Target, the tail assembly chaperone G of a Planococcus phage (possibly a single domain of it): MRKLVIRIYTEGKIKKFTAPRFVSWDTFNKTMVMQKEFDSDAPNEVVLPKCYPLVCSIFGHQFTVEQLEQGYDIKEILIKTSEALNYVISTADLSNRGEVVPFEGRRKRSSKTYINRG

Starting binder, a 124-residue nanobody: QVQLVESGGGLVQAGGSLRLSCAASRRTLSLPAMAWFRQAPGKEREFVAKILWNFGLATYGDSVKGRFTISRDKGKNTVYLQMDSLKPEDTAVYYCAAGRSYSDLDDPDGPDYWGQGTQVTVSS

Backbone model:
Amino acid sequence: MRKLVIRIYTEGKIKKFTAPRFVSWDTFNKTMVMQKEFDSDAPNEVVLPKCYPLVCSIFGHQFTVEQLEQGYDIKEILIKTSEALNYVISTADLSNRGEVVPFEGRRKRSSKTYINRG
Amino acid sequence: QVQLVESGGGLVQAGGSLRLSCAASRRTLSLPAMAWFRQAPGKEREFVAKILWNFGLATYGDSVKGRFTISRDKGKNTVYLQMDSLKPEDTAVYYCAAGRSYSDLDDPDGPDYWGQGTQVTVSS
């Protein structure tokens, strides 16, 4: 299983945090609610403030919302939120589905091209 | 499972425009990001553009910056590549790709899934 990591400037230095490997019901439910909001085309101004509590929850509250707001690059929060959502959803989805999309399971070389005949 | 299907390729004169589409069979749960790559005959696959699905954040390859625009339509599970000011050097097979990591999606080894490709030919 892949790791989810975040680096936050706090207390005068960069600290690294790793998301817990388990996903609580509370975190999963918040993730599903947020994904529905993304699917509804809500403006980024509405969604952006909600990214911070969600990321904090996914990381097990190892840091506060205030620490994240003050110590994380605003250009990077959208990317991190998207990766964090994928982490939670993929963890739960693998437990409920027979279908797996392993990152390392694809044996692609730079000279090989997949041709879809479908 | 995820299936990516490109369309919109064709023949166009230099200076013209073309829009490619990539429909994803299922967009939501494993794939935060999508990209376009291209491959001209005898050359290696080249990154063109990538987009963060939920927010529309986009990054472009240097050779297409300012001329190409990547976008998406969440309701149709589709990513687009608007190609303007086309040059003969843009002639290639264009591939849609999808992956779990936005940061890695500009590397040919980064995507988890690839489409079949669509030919774009730009005549002088």

The site was largely helical. One part held the target's Gln35, Phe38, Asn44, Val47 and Cys51, with acidic Asp39 and Asp41 nearby. The other ran from Lys75 to Ser90, mixing hydrophobic Leu78, Ile79, Leu85 and Ile89 with polar Glu76, Ser82, Glu83 and Asn86. The starting nanobody met this surface with all three CDR loops and with framework Lys74, which formed a salt bridge to target Asp41.

Residues are numbered sequentially along each chain, not by an antibody scheme. Every structure here, and every gain, loss or tie, was computed rather than measured. Each trial was built on, and compared with, the best design so far, called the incumbent.

Trial 1 combined F55I in CDR2 with D109I in CDR3. Phe55 had rested against the target's Phe38, Asn44, Val47, Cys51, Leu78 and Thr81, while Asp109 had no consistent contact. The variant scored far below the incumbent and could not be placed reliably on the target. A short, branched isoleucine may have filled the hydrophobic pocket less well than a flat ring, though the effects of the two substitutions could not be separated.

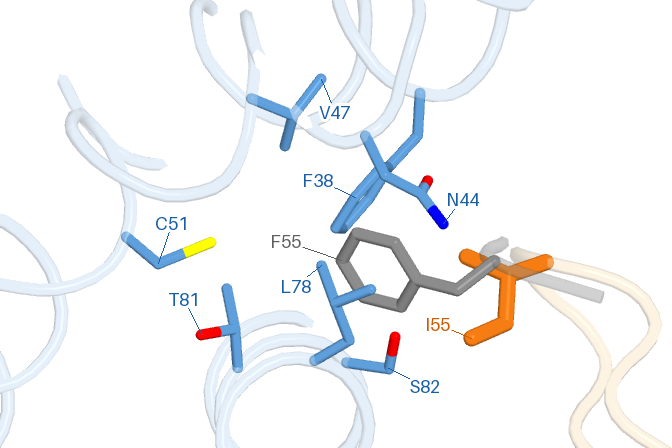
F55I near target Phe38, Val47 and Leu78, with the old side chain in gray, the new one in orange and target residues in blue. These views use one predicted model apiece and draw its polar contacts as dashes; the description keeps to bonds found in a majority of the models.

Trial 2 changed the same two residues, as F55L and D109V, and added S101P in CDR3, where serine had only grazed target Glu83. It too scored far below the incumbent, with no dependable binding geometry. Leucine kept the hydrophobicity of Phe55 without its shape, and proline could also have strained the loop.

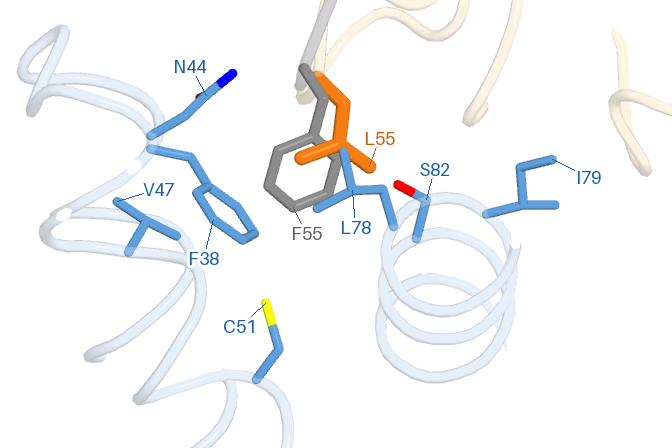
F55L, laid onto the earlier design's pose, among target Phe38, Val47, Cys51 and Leu78.

In trial 3, S101G and Y102S replaced the serine beside target Glu83 and a CDR3 tyrosine that lay against target Ile79. The result scored far below the incumbent, and its placement was uncertain. Serine probably offered too little surface to cover Ile79, and glycine may have loosened the loop.

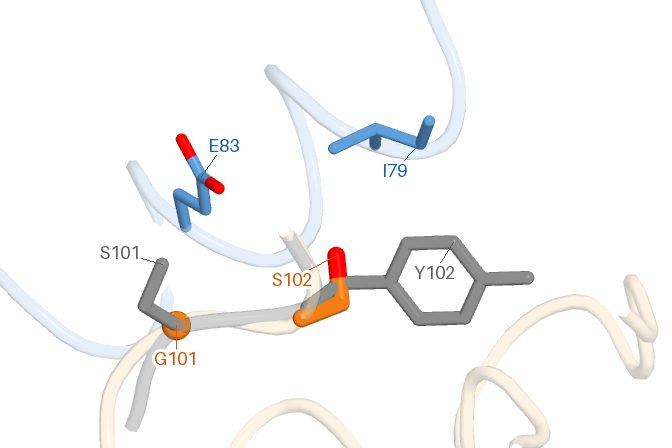
Y102S and S101G, laid onto the earlier design's pose, beside target Ile79 and Glu83.

Trial 4 paired L31S, at a CDR1 leucine that brushed target Asn86, with F55Y in the pocket around target Phe38 and Leu78. This pair scored far below the incumbent and yielded no trustworthy model of the complex. Tyrosine's hydroxyl may have been hard to bury there, or the loss of Leu31 may have unsettled CDR1.

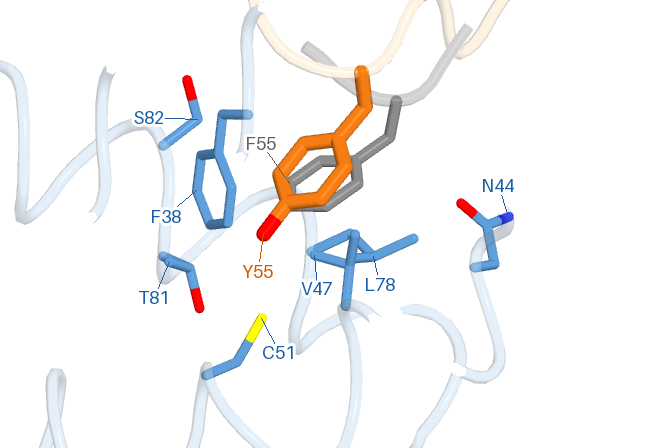
F55Y among target Phe38, Asn44, Val47 and Leu78.

Trial 5 introduced P32I and S103Y. Pro32 in CDR1 had sat against target Ser82 and Asn86, and Ser103 in CDR3 had only skimmed Glu83. The variant scored above the incumbent and replaced it, so both substitutions were carried forward.

Ile32 kept proline's partners and also reached Glu83. Tyr103 hydrogen-bonded to target Glu76 and lay against both that residue and Ile79. As the binder shifted, its Leu29 met target Gln35 and its Phe55 left Val47. The larger side chains plausibly covered more of the helix, but neither was tested alone.

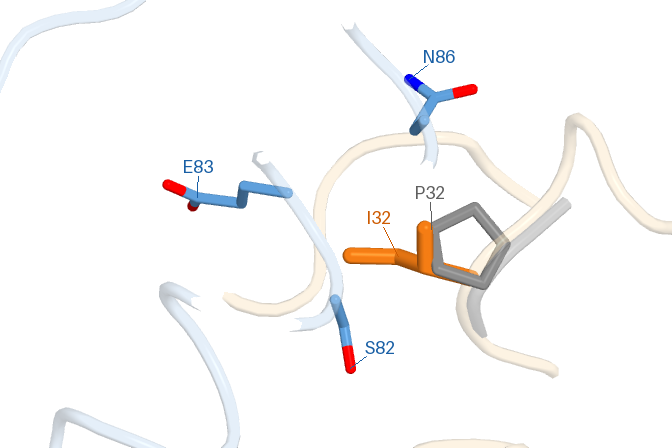
P32I beside target Ser82, Glu83 and Asn86, with the old binder laid onto the new pose.

Trial 6 tested G110Y at a CDR3 glycine with no lasting target contact. It scored about level with the incumbent and was not kept. The binder moved, but the tyrosine found no steady partner, which may explain why the added bulk made little difference.

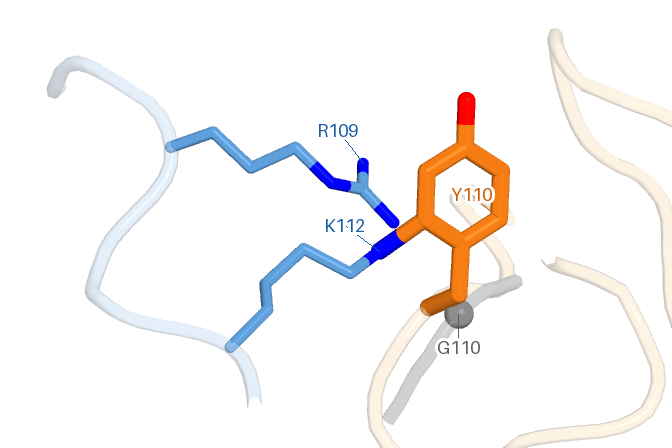
G110Y near target Arg109 and Lys112, with the old binder laid onto the new pose.

Trial 7 made S30R and Y103D. Ser30 in CDR1 had been in slight contact with target Asn86, and Tyr103 had engaged Glu76 and Ile79. The two designs scored about the same, and the incumbent stayed. In a shifted pose, Arg30 made a backbone hydrogen bond to Asn86. Asp103 formed a salt bridge with target Arg117 but sat near the like charges of Glu76 and Glu83. Gains and losses may have cancelled.

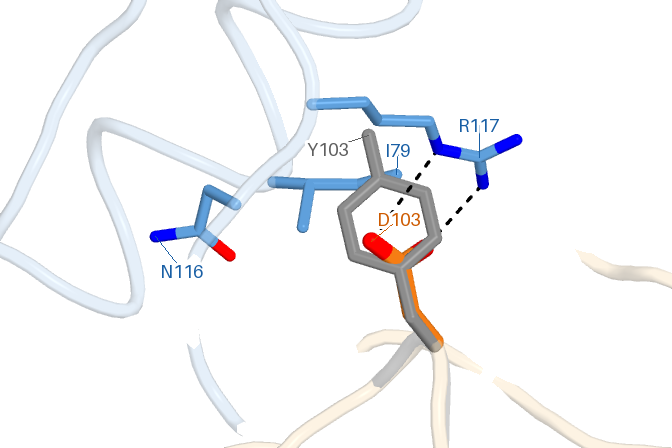
Y103D near target Ile79, Asn116 and Arg117, with the old binder laid onto the new pose.

Trial 8 brought together F55M, R100M and D109Y. Phe55 had contacted target Phe38, Cys51, Leu78 and Thr81, with a backbone hydrogen bond to Asn44. In CDR3, Arg100 had grazed target Arg2 and Asn86, and Asp109 had no regular partner. The combination scored far below the incumbent.

In the altered pose, Met55 lost Cys51 but kept the rest. Met100 leaned on Arg2, Tyr109 just reached target Arg107, and binder Leu29 gained a backbone hydrogen bond to Asn86. These modest changes hardly explained the drop, although a flexible methionine may have been a poor replacement for a rigid ring.

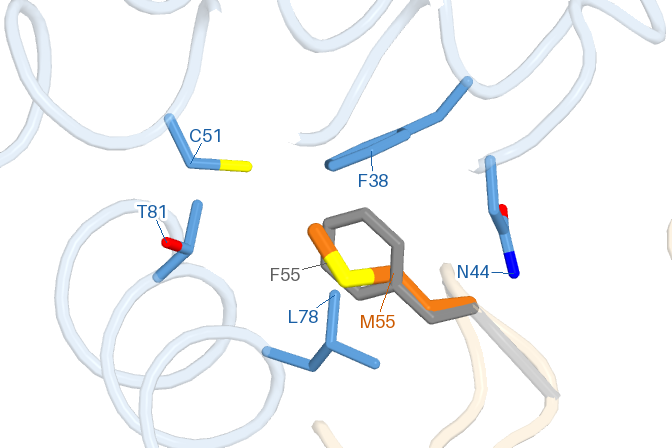
F55M among target Phe38, Cys51, Leu78 and Thr81, with the old binder laid onto the new pose.

Trial 9 was R26K, at a CDR1 arginine with no persistent contact. It scored on a par with the incumbent and was set aside. Lysine kept the charge and likewise stayed clear of the target, so there was probably little to gain or lose.

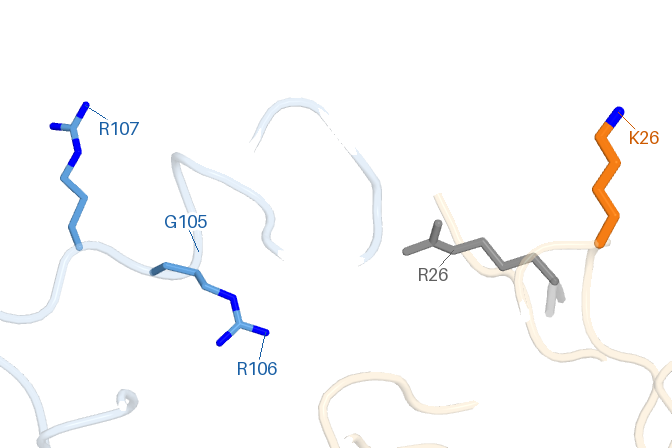
R26K with target Gly105, Arg106 and Arg107.

Trial 10 made Y102L alone, replacing the tyrosine on target Ile79. It scored below the incumbent. Leucine still touched Ile79, but the binder shifted, restoring Phe55's contact with target Val47 and bringing binder Arg100 near the like charge of target Arg2. The broad ring may have supported this loop in a way that a smaller hydrophobic group could not.

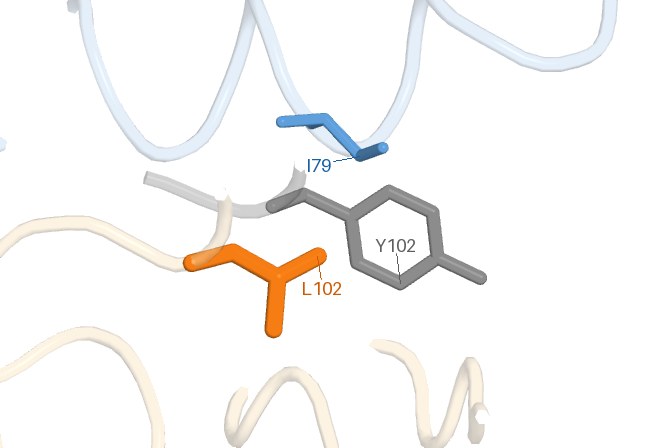
Y102L against target Ile79.

Trial 11 tried P111A at a CDR3 proline that made no stable contact with the target. Scoring above the incumbent, this variant took its place. Ala111 had no steady partner either, yet the pose changed: Phe55 regained target Val47, and binder Asp107 formed a salt bridge with target Lys112. The benefit was presumably indirect, with the loop settling differently once freed from proline's constraint.

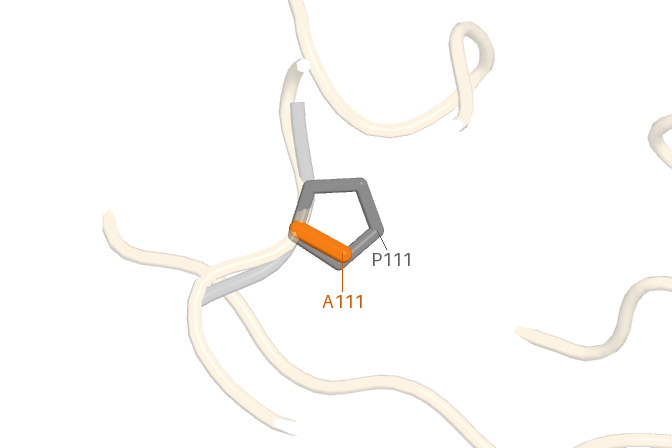
P111A, with the old binder laid onto the new pose and no target residue close enough to draw.

Trial 12 combined S30N and Y103W. In the incumbent, Ser30 made a backbone hydrogen bond to target Asn86, while Tyr103 hydrogen-bonded to Glu76 and lay against Ile79 and Arg117. The variant scored below the incumbent.

Asn30 kept the backbone bond and added a hydrogen bond to target Ser90. Trp103 covered Glu76 and Ile79 without the hydrogen bond or the Arg117 contact, and the shifted binder lost its Asp107 salt bridge. Tryptophan may have been too bulky, since the missing hydrogen bond alone was a weak explanation: the Asp103 variant had lacked it too.

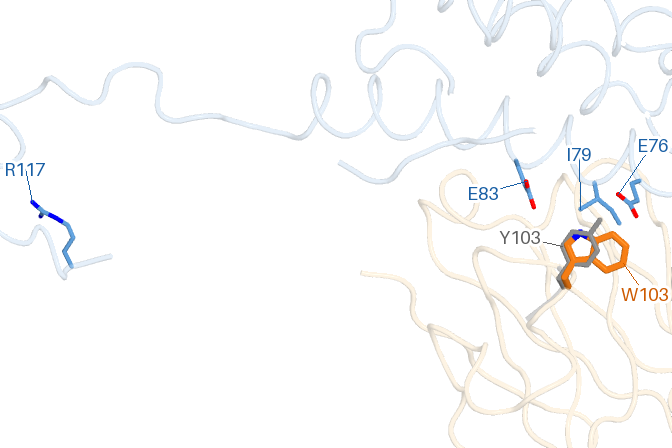
Y103W beside target Glu76, Ile79, Glu83 and Arg117.

In trial 13, the substitutions were N54S and D104L. Asn54 in CDR2 had hydrogen-bonded to target Gln35 and rested on Phe38, and Asp104 in CDR3 had lightly touched target Lys112. The design scored far below the incumbent.

Ser54 kept only Phe38, and Leu104 had no consistent contact. The binder moved, so that Lys74 bonded to the backbone of target Ser40 and Tyr103 reached Glu83, but Phe55 lost Cys51 and Thr81 and the Asp107 salt bridge broke. The smaller serine may have left Phe55 less well seated, though losing the charge at 104 could also have mattered.

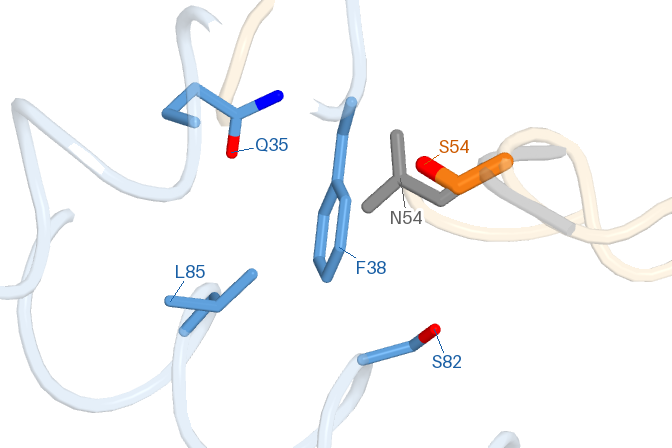
N54S near target Gln35, Phe38 and Leu85.

Trial 14 joined L52I to D109Y. Leu52 in CDR2 had spanned target Leu78, Ile79 and Ser82, whereas Asp109 had no steady partner. It scored below the incumbent. In the new pose, Ile52 reached only Ile79 and the Asp107 salt bridge was gone. Tyr109 met the target's Phe103, Arg106 and Lys108, and binder Trp114 also touched that phenylalanine. These contacts outside the main site apparently did not make up for thinner packing on the helix.

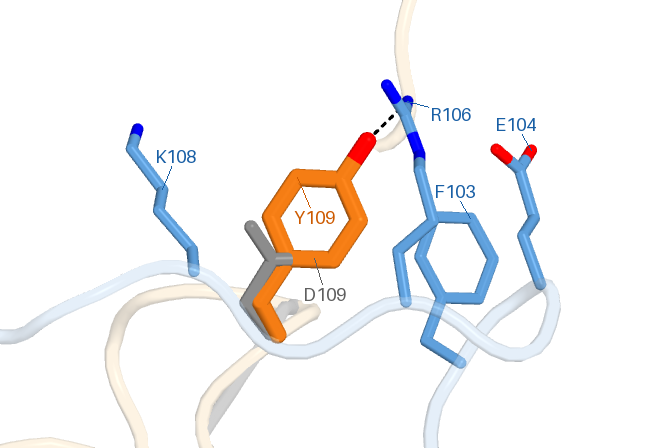
D109Y near target Phe103, Arg106 and Lys108, with the old binder laid onto the new pose.

Trial 15 made S30T, N54L and G110A. Ser30 had held its backbone bond to target Asn86, Asn54 had engaged Gln35 and Phe38, and Gly110 had no lasting contact. The variant scored above the incumbent, and all three substitutions were carried forward.

Thr30 preserved the backbone bond, Leu54 stayed on Phe38 without bonding to Gln35, and Ala110 remained off the target. With the accompanying shift, Phe55 lost Cys51, the Asp107 salt bridge disappeared and binder Arg100 approached target Arg2. The contacts therefore did not explain the gain, though they suggested that the Gln35 bond and that salt bridge were dispensable. Leucine may have suited the hydrophobic surface of Phe38, but its contribution was not isolated.

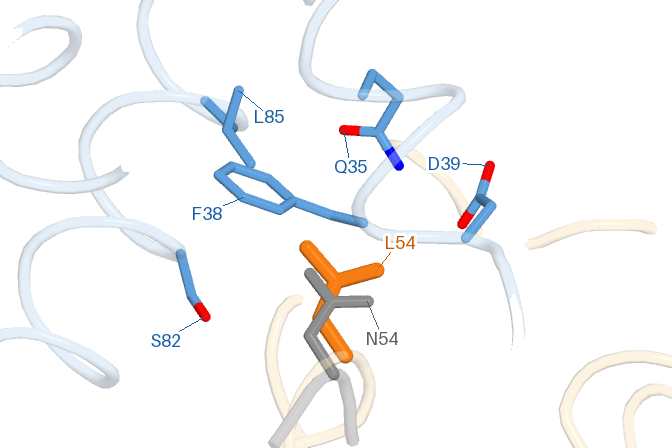
N54L among target Gln35, Phe38, Asp39 and Leu85.

Trial 16 changed only that leucine on target Phe38, through L54E. The variant scored below the incumbent. Glu54 touched Phe38 and Leu85 but put a negative charge near target Asp39. The binder shifted and gained a salt bridge from its Arg72 to Asp41, while losing one from its Arg27 to Asp39, along with Phe55's contacts to Asn44. Repulsion from Asp39 was a likely cause.

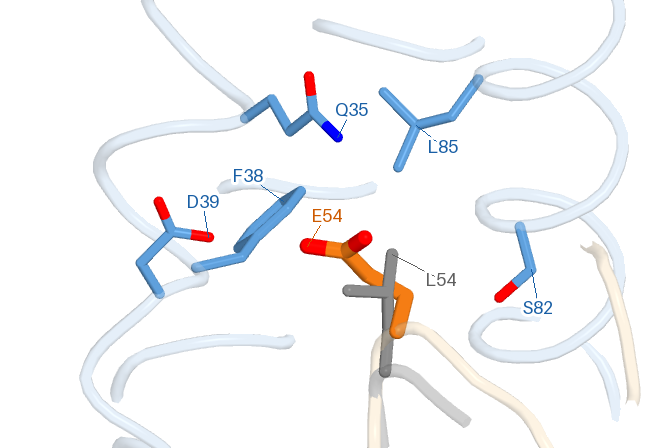
L54E near target Phe38, Asp39 and Leu85.

Trial 17 applied L52T and F55T. Leu52 had covered target Leu78, Ile79 and Ser82, and Phe55 had contacted Phe38, Asn44, Val47, Leu78 and Thr81. The pair scored far below the incumbent, and no reliable complex emerged. Two small polar side chains probably left much of the hydrophobic patch uncovered.

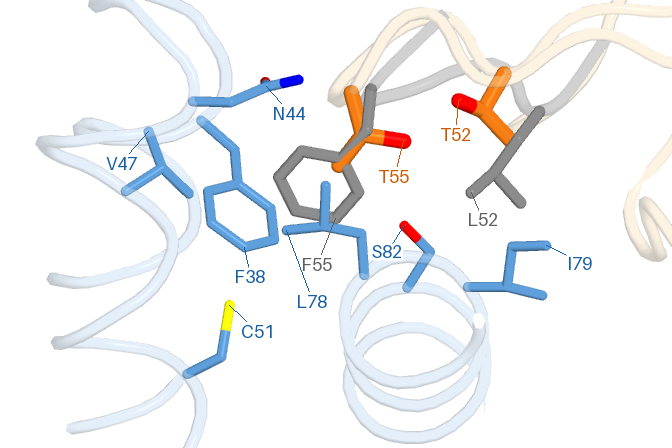
F55T and L52T near target Phe38, Val47, Leu78 and Ile79.

Trial 18 combined L29V, at the CDR1 leucine against target Gln35, with Y102K, at the tyrosine on Ile79. It scored far below the incumbent and could not be positioned with confidence. Valine shortened the reach of CDR1, while lysine replaced an aromatic ring with a flexible, charged chain, and either could have been responsible.

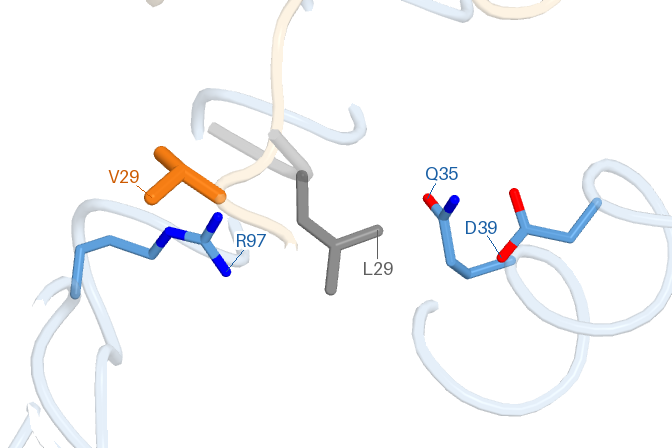
L29V, laid onto the earlier design's pose, near target Gln35, Asp39 and Arg97.

The best design overall came from trial 15 and carried S30T, P32I, N54L, S103Y, G110A and P111A. It scored far above the starting nanobody, although its predicted interface was only moderately confident.

Its sequence: QVQLVESGGGLVQAGGSLRLSCAASRRTLTLIAMAWFRQAPGKEREFVAKILWLFGLATYGDSVKGRFTISRDKGKNTVYLQMDSLKPEDTAVYYCAAGRSYYDLDDPDAADYWGQGTQVTVSS

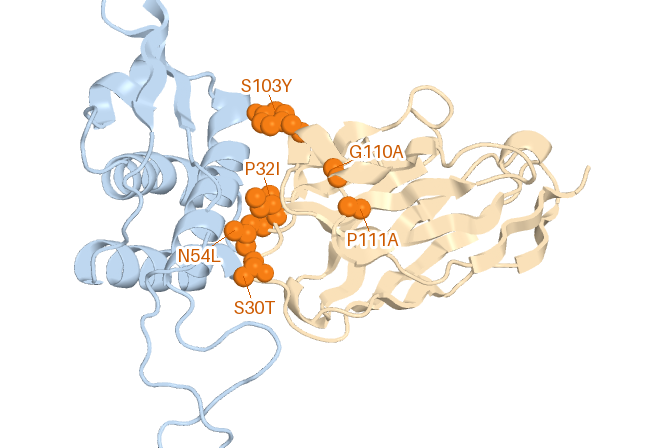
The final complex, with the target in pale blue, the binder in pale orange and the side chains that differ from the start as orange spheres.

For this target, the predictions favored a hydrophobic CDR2: Phe55 in the pocket around the target's Phe38, Val47 and Leu78, Leu52 across Leu78, Ile79 and Ser82, Leu54 on Phe38, and Leu57 on Ile79. Every variant that replaced Phe55 scored far lower, though each also carried other substitutions. In CDR3, they favored Tyr102 on target Ile79 and alanine over proline at 111. Tyr103 at target Glu76 and Ile32 on the Ser82 to Asn86 stretch helped as a pair, but the tyrosine appeared replaceable.

Around this core, the best model placed binder Leu29 on target Gln35, Arg27 against Asp39, and Lys74 on the backbone of Phe38 and Ser40. Position 30 bonded to Asn86 through its backbone, which it did with several different side chains. Binder Arg100 remained near target Arg2, an unresolved pairing of like charges. The predictions argued against an acid at 54, against smaller side chains at 55 or 102, and against giving up packing on the helices for contacts outside the main site.